Designing a Minibinder Against a Rhea Lectin

A leucine on the first strand of the 16 kDa beta-galactoside-binding lectin (isoform X1) of Rhea pennata sits where side chains from several binder strands converge. The lectin is our target, and the binder is a 70-residue miniprotein. All structures and outcomes described here are computed predictions, untested by experiment.

Target sequence: MKQGLVVTQLDVQPGECIKVKGKILSEAKGFAVNVGKDSSTLMLHFNPRFDCKGDVNTIVCNSKEDGAWGEEDRKADFPFQHGDKVEMCISFNAAEATVKLAETEFQFPNRLGMEKIEYLAVEAAGQPWLTRERIGTAAAFEALKRIN

Starting binder: EEYTYRNKDTGIEVTFYGFEESDDEDEDEGWLSITIPRKNPDGSTETLEVLYLVLVRVDGRLKILYAEIF

Modelled complex:
């Protein structure tokens, strides 16, 4: 059973940034940040995997169209560590979505040609089998809150 | 279970799924914040806070200790 959150009724335009901030828990197996139209139609599934689904320290990106996953894209870099405070800025244009971090960024093509983001999900994956009978892990992100 | 909250002014909805509320004090804590840009009537852009969560892990399950929906 996955645990996560979903934000809907968004109207994020090209060039605007969704900021996702948090702290990666010490036993996280992976997490995902999804943006798009709804749960069946995703511009970007951004899935850092520490140790899940047969991947170790690998970022997997994909799209989803009418409930069907597209072709997976595995990134060469993995700039995440357990316990890290992470700040990511997710934006897009007609050509690609971008996930910008402090020292690096990742791009993924805008395969569906979306012109806005209406949907955001943050999901968690897995935990060690040996010491627990349930599978469920969430990444938690530390936020910098600004009051203007 | 599934919990949904809606901001009447923006129409933005936040839904949590698979979580249980917790009042445990001695567990591993994390937190999560999501913000998005908002265009003001004068054309300027400001950062709008959507949610802030404090999360705890209890026996391998992730639970919500505190949630603020803006």
């Amino acid at each position: 059973m996955k645990q996560g959150l979903v934000v809907t009724q968004l109207d994020v335009q090209p060039g605007e940034c969704i900021k996702v901030k948090g702290k990666i828990l010490s036993e996280a197996k992976g997490f995902a940040v999804n943006v798009g139209k709804d749960s069946s139609t995703l511009m970007l599934h951004f899935n850092p995997r520490f140790d899940c689904k047969g991947d170790v320290n690998t970022i997997v990106c994909n799209s989803k169209e009418d409930g069907a996953w597209g072709e997976e894209d595995r990134k060469a870099d993995f700039p995440f560590q357990h316990g890290d405070k992470v700040e990511m800025c997710i934006s897009f244009n007609a050509a690609e979505a971008t996930v910008k971090l402090a020292e690096t960024e990742f791009q993924f093509p805008n395969r569906l040609g979306m012109e806005k983001i209406e949907y955001l999900a943050v999901e968690a994956a897995g935990q060690p089998w040996l010491t627990r009978e349930r599978i469920g892990t969430a990444a938690a992100f530390e936020a910098l809150k600004r009051i203007n | 279970e599934e919990y949904t909250y809606r901001n009447k002014d923006t129409g933005i909805e936040v839904t949590f799924y698979g979580f249980e509320e917790s009042d445990d004090e001695d567990e591993d804590e994390g937190w999560l914040s999501i913000t998005i840009p908002r265009k003001n009537p004068d054309g300027s852009t400001e950062t709008l806070e959507v949610l802030y969560l404090v999360l705890v892990r209890v026996d391998g399950r992730l639970k919500i200790l505190y949630a603020e929906i803006f």

That leucine is target Leu5. The binder's second strand pairs with the backbone of target Gly4, Val6 and Thr8, and its third with target Lys19 and Lys21. Residues belong to the binder unless labelled as the target's. Each mutant is built on, and compared with, the best design so far, called the working design.

In Tyr17Gln/Pro37Arg/Glu68Ser, the original tyrosine lies along target Lys2 through Val6 and hydrogen-bonds to target Glu123. Pro37 rests against target Glu16 and Cys17, while Glu68 has no steady partner. If the binder takes on these replacements, its engagement will likely be greatly impaired. No reliable bound arrangement emerges, so the cause cannot be traced.

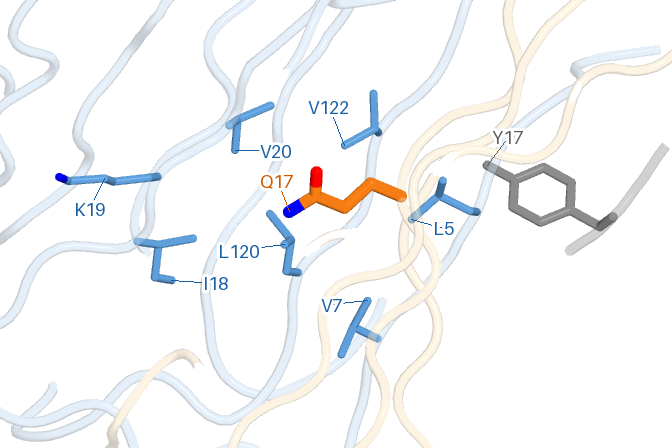
Tyr17Gln, old side chain gray and new orange, with target residues including Leu5, Val7 and Val122 in blue. Each close-up shows one of several predicted models, with close polar atoms joined by dashes; the text follows the consensus of the predictions, so the two can differ.

Tyr17Phe/Leu55Lys removes the same tyrosine's hydroxyl and puts a charge at a fourth-strand position with no lasting target contact. In terms of binding, this mutant is presumably far inferior. Its placement is uncertain; losing the hydrogen bond to target Glu123 or disturbing the binder's own packing could be responsible.

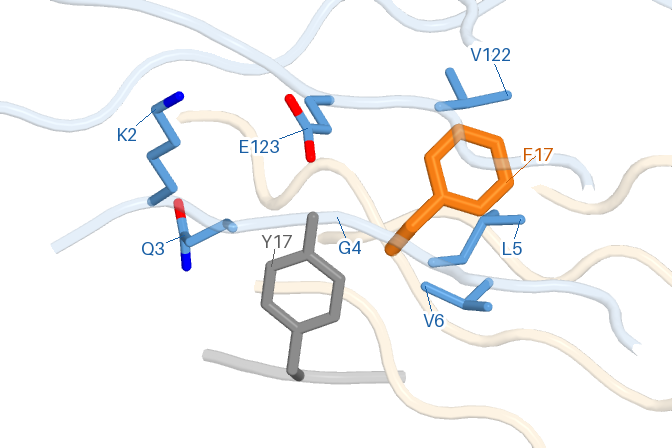
Tyr17Phe beside target Lys2 through Val6 and Glu123.

Trp31Phe/Glu49Pro changes a third-strand tryptophan that grazes target Lys21, Gly22 and Lys23, and a fourth-strand glutamate without a target partner. This mutant is predicted to bind about as well as the working design and is set aside. The binder shifts, Phe31 settles against those residues and target Lys85, and its backbone pairs with target Lys23. Added contacts evidently need not mean a net gain.

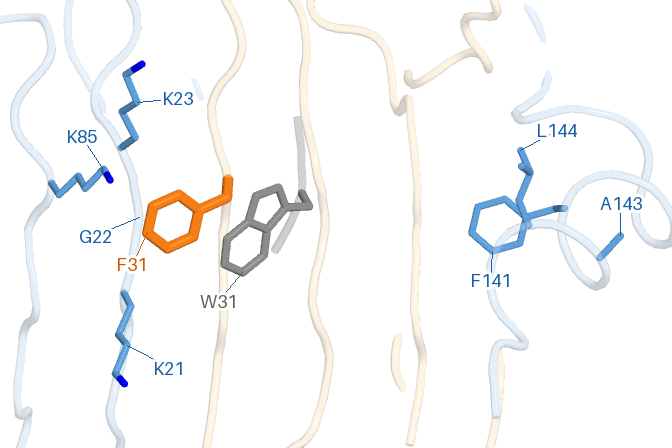
Trp31Phe with target Lys21, Gly22, Lys23 and Lys85.

Thr15Leu/Leu62Phe alters two residues that bond through their backbones, Thr15 to target Val6 and fifth-strand Leu62 to target Gln3. Were the binder to adopt both, the expected result would be essentially unchanged binding, and neither is kept. Both bonds persist, and Phe62 meets target Gln3, Leu25 and Ala124. However, Tyr17 and Leu32 leave target Leu5, so gains and losses may cancel.

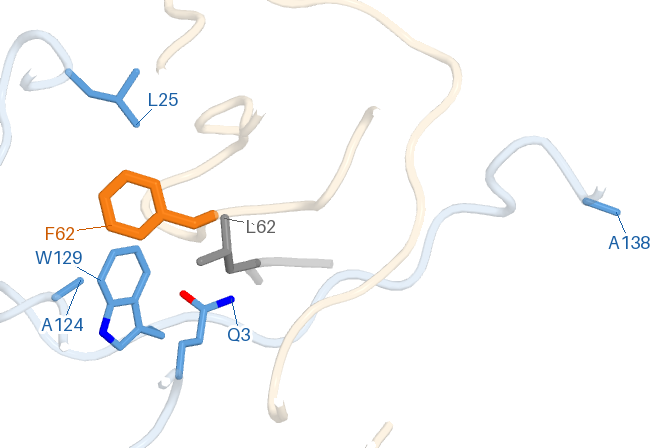
Leu62Phe near target Gln3, Leu25 and Ala124.

Pro37Arg/Leu51Ser replaces the proline beside target Glu16 and Cys17 and a fourth-strand leucine touching target Leu5. When evaluated computationally, the pair hurts binding. With no dependable structure of the complex, contacts offer no explanation, and the starting binder remains the working design.

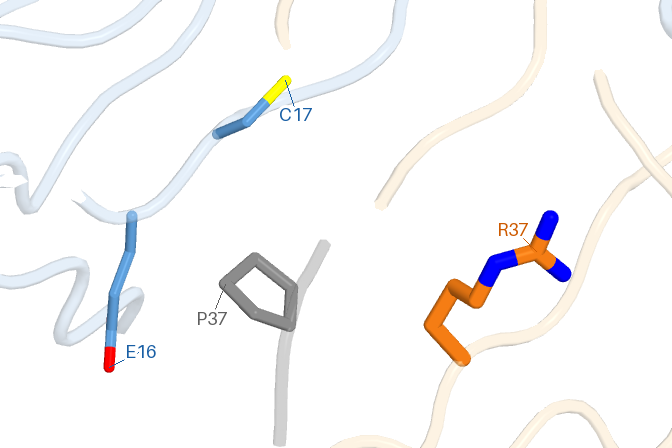
Pro37Arg beside target Glu16 and Cys17.

Tyr17Lys/Phe19Leu/Asp28Glu revisits the tyrosine along with two loop residues: Phe19, which lies against target Gln3 and Gly4, and Asp28, which brushes target Leu25 and Ser26. With these replacements, engagement will likely be enhanced, and the mutant becomes the working design. Lys17 keeps the backbone bond to target Gly4 and the contact with target Val6, Leu19 covers the same residues as before, and Glu28 reaches target Leu25. The longer acid may help, though its effect is not isolated. In this combination, position 17 needs no ring.

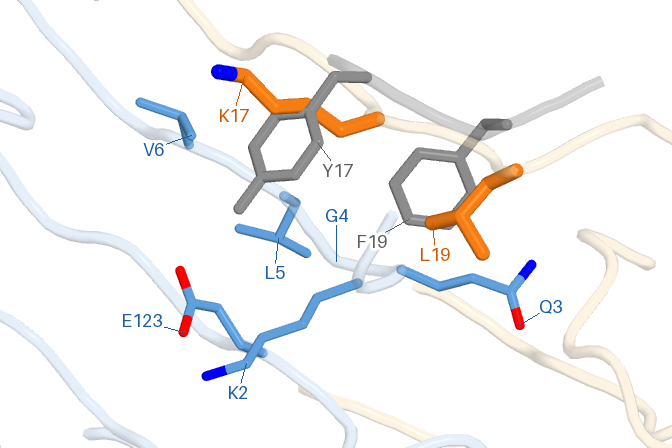
Tyr17Lys and Phe19Leu along target Lys2 through Val6.

Leu32Phe/Leu51Trp enlarges two leucines that touch target Leu5; Leu32 also meets target Val122, Trp129 and Leu130. As a binder, this mutant is presumably far inferior to the working design. Of those partners Phe32 retains only target Leu5, Trp51 makes no steady contact, and Val50 leaves target Val7. The rings are probably too bulky for this hydrophobic cluster.

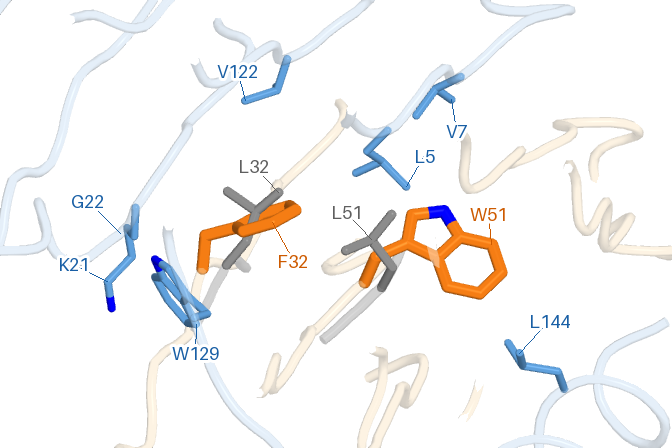
Leu32Phe and Leu51Trp around target Leu5, Val7 and Val122.

Phe16Tyr/Glu29Tyr/Arg57Lys affects three strands. Phe16 touches target Leu5, Glu29 forms a salt bridge with target Arg132, and Arg57 engages target Glu27, Gln127 and Pro128. The mutant is predicted to bind more loosely. Tyr16 only skims target Leu5, Tyr29 loses the bridge, and Lys57 keeps just the charge pair with target Glu27. Any of these losses could contribute.

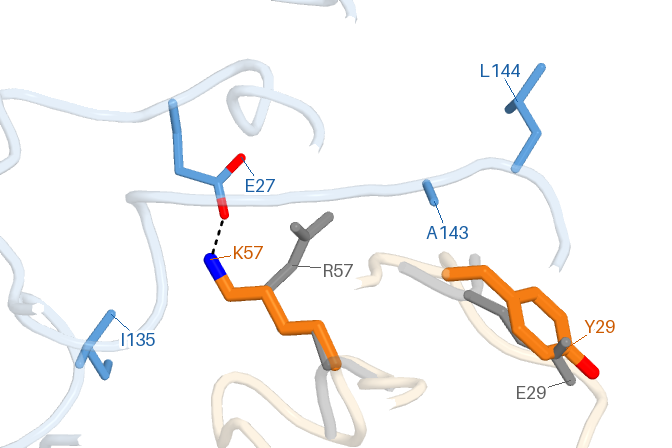
Glu29Tyr and Arg57Lys with target Glu27, Ile135 and Ala143.

Pro37Asn/Leu51Ala returns to the proline at target Glu16 and Cys17 and the leucine at target Leu5. Were the binder to take on this pair, the predicted result would be improved binding, so both are carried forward. Asn37 pairs with the backbone of target Cys17, plausibly because it has the amide hydrogen that proline lacks. Ala51 hardly reaches target Leu5, but Val14 moves onto it, and Trp31 gains a backbone bond to target Lys23. Freeing the amide is no guarantee, since Pro37Arg/Leu51Ser also does so; the particular side chains apparently matter.

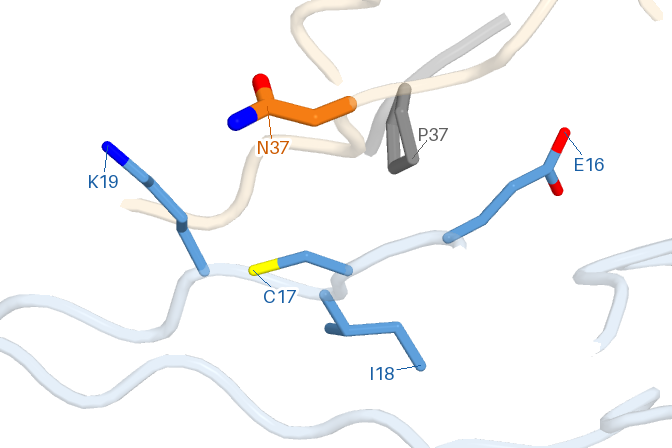
Pro37Asn alongside target Glu16 through Lys19.

Gly30Gln/Arg61Glu changes a third-strand glycine lightly touching target Lys23 and Leu25, and a fifth-strand arginine resting on target Gln3. In the computed evaluation, this hurts binding severely. Gln30 reaches target Leu25, Pro128 and Trp129, but Glu61 nearly leaves target Gln3, and Glu28 loses its bond to the backbone of target Ser26. Either crowding at position 30 or the charge reversal may be at fault.

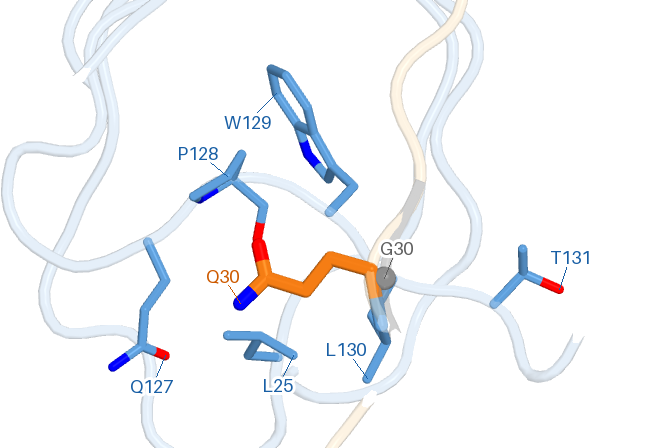
Gly30Gln near target Leu25, Pro128 and Trp129.

Val14Ala/Ile36Leu trims the valine now on target Leu5 and reshapes the isoleucine on target Val12. If both are made, engagement will likely be greatly impaired. Leu36 adds target Ile18 to its contacts, but Ala14 only grazes target Leu5, and Arg61 and Leu62 release target Gln3. Thinner hydrophobic cover is a plausible cause, especially with position 51 already small.

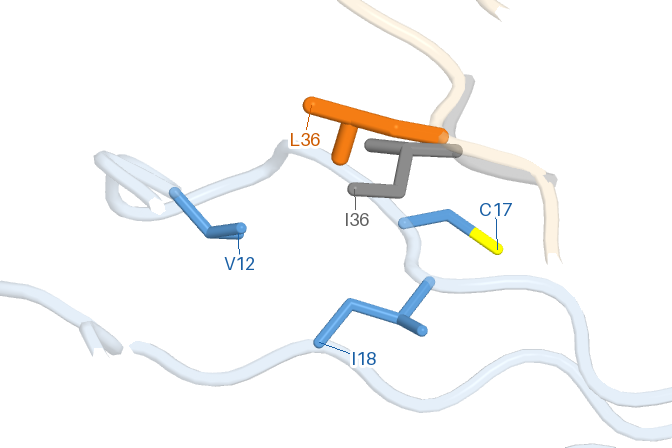
Ile36Leu with target Val12, Cys17 and Ile18.

Glu13Ile/Gly30Ala/Arg61Lys replaces a glutamate that hydrogen-bonds to target Thr8 and touches target Gln9, plus the glycine near target Leu25 and the arginine on target Gln3. In binding, the mutant is presumably far inferior. Ile13 preserves the backbone pairing but loses the additional bond to target Thr8, Ala30 meets target Leu25, and Lys61 disengages. The new nonpolar contacts seem a poor exchange.

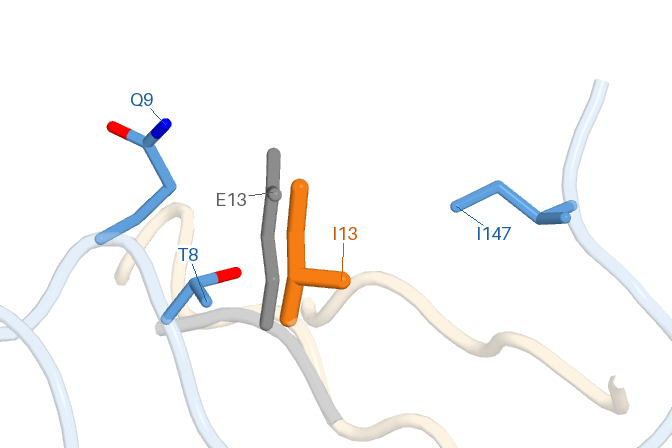
Glu13Ile beside target Thr8 and Gln9.

Phe16Glu/Glu29Met exchanges the ring on target Leu5 and a glutamate that now only skirts target Lys23 and Leu25. Here the prediction is looser binding. Both new side chains make marginal contact, and Ile34 leaves target Val20. Like tyrosine earlier, glutamate brings a polar group to position 16, which probably suits the neighboring leucine poorly.

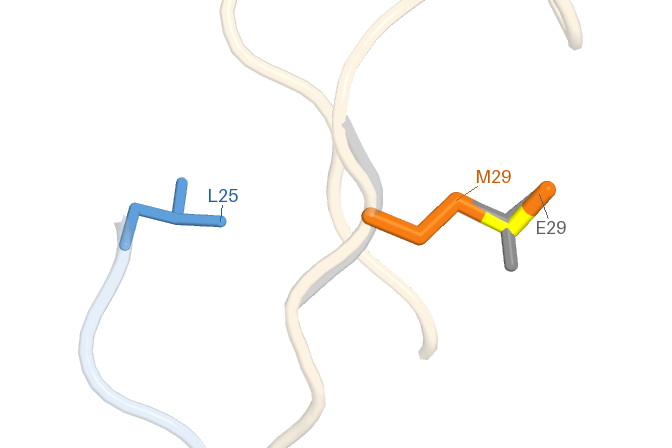
Glu29Met near target Leu25.

Ile12Gln/Glu28Asp alters an isoleucine lying on target Leu10 and shortens the glutamate that touches target Leu25 and hydrogen-bonds to target Ser26. Were both adopted, a large loss of binding would be expected. The complex cannot be placed with confidence, although a less hydrophobic residue at 12 and a shorter reach at 28 are reasonable suspects.

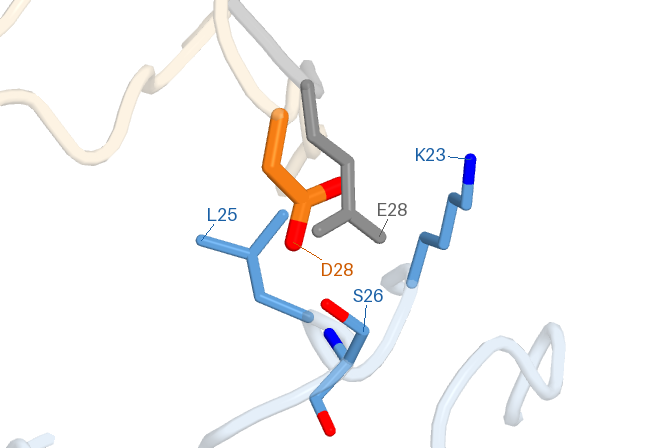
Glu28Asp with target Lys23, Leu25 and Ser26.

Lys17His/Gly18Pro changes the end of the second strand, where Lys17 pairs with target Gly4 and Gly18 bonds to target Gln3. On evaluation, modelled binding suffers badly. His17 merely brushes target Gln3, Pro18 has no stable contact, and neighboring Phe16 and Leu19 lose their packing. Proline restricts the backbone and cannot donate a hydrogen bond, which may peel this segment away.

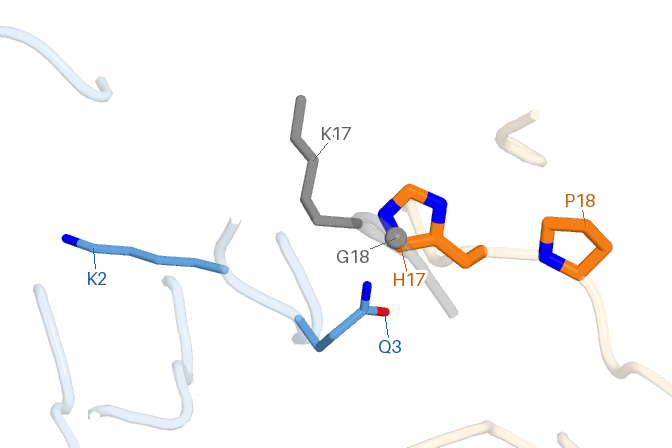
Lys17His and Gly18Pro near target Lys2 and Gln3.

Ala51Lys/Arg57Lys/Arg61Thr replaces the alanine near target Leu5, an arginine skimming target Leu25 through Ala28, and the arginine on target Gln3. If the binder takes these on, engagement will likely be much weaker. No trustworthy arrangement is found. A charge beside the hydrophobic cluster could be costly, as could losing either arginine.

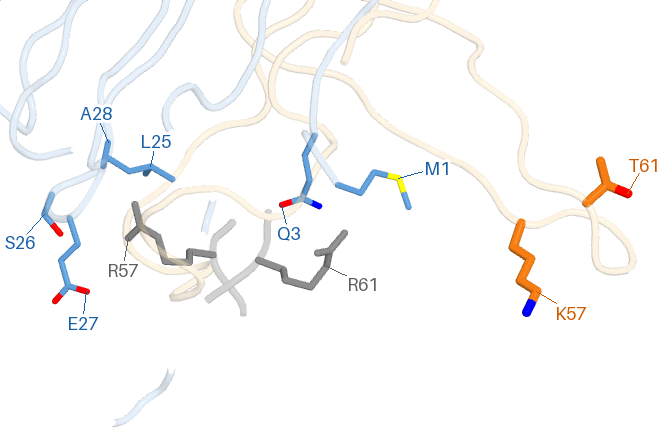
Arg57Lys and Arg61Thr with target Gln3 and Leu25 through Ala28.

Arg38Asn/Arg61Leu removes a third-strand arginine that forms a salt bridge with target Glu16, together with the arginine on target Gln3. For binding, this presumably makes the mutant far inferior. Both new residues still touch the same partners, but the binder shifts and the bridge is gone, suggesting that contact alone cannot stand in for charge pairing. The two effects cannot be separated.

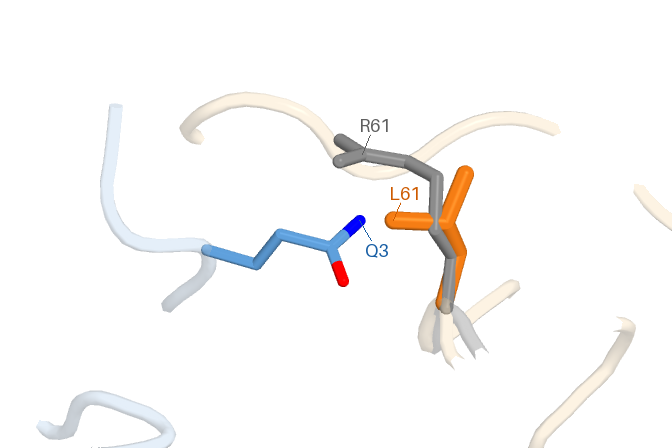
Arg61Leu beside target Gln3.

Glu29Gln/Trp31Phe neutralizes the glutamate near target Lys23 and Leu25, and shrinks the tryptophan that covers target Lys21 through Lys23 and shares a backbone bond with the latter. This mutant is predicted to bind more tightly and becomes the working design. Phe31 keeps the packing without that bond, Gln29 remains peripheral, and a shift lets Arg57 hydrogen-bond to target Ser26. Since Trp31Phe brings no gain alongside Glu49Pro, the benefit may come from Gln29 or depend on the surrounding sequence.

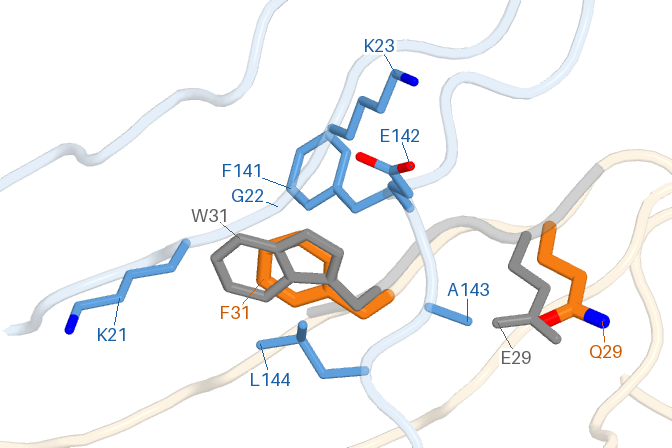
Trp31Phe and Glu29Gln with target Lys21 through Lys23 and Phe141 through Leu144.

The best design overall carries Tyr17Lys/Phe19Leu/Asp28Glu/Glu29Gln/Trp31Phe/Pro37Asn/Leu51Ala and is predicted to bind far better than the starting binder.

Final binder: EEYTYRNKDTGIEVTFKGLEESDDEDEEQGFLSITINRKNPDGSTETLEVAYLVLVRVDGRLKILYAEIF

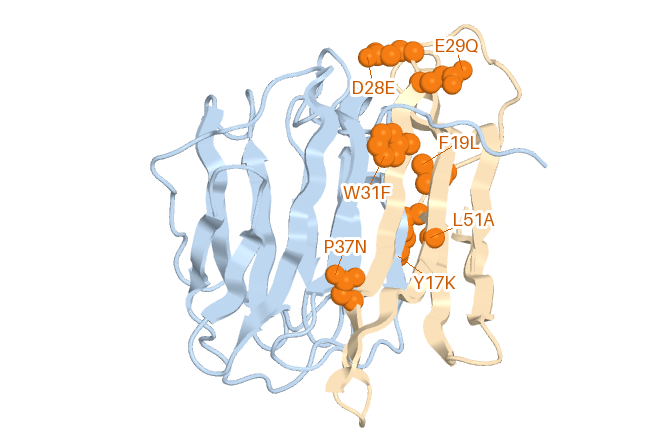
The final complex, target pale blue and binder pale orange, with side chains that differ from the start as orange spheres.

The predictions favor a binder that pairs with two target strands: positions 13, 15 and 17 along target Thr8, Val6 and Gly4, and positions 33, 35 and 37 along target Lys21, Lys19 and Cys17. Between them they favor nonpolar side chains, with Val14, Phe16, Leu32 and Leu53 around target Leu5, a small alanine at 51, Ile12 on target Leu10, and Ile34 on target Val20 and Leu120. At the rim, the preferred design has Glu13 bonding to target Thr8, Glu28 and Arg57 to target Ser26, Arg38 paired with target Glu16, and Glu68 with target Arg146.

Because replacements come in groups, the cautions are inferences. The predictions disfavor proline at 18, larger rings at 32 and 51, polar groups at 12, 16 and 51, and a smaller residue at 14. They also favor leaving Gly30 and Arg61 alone, since every mutant that alters either is expected to bind far more weakly.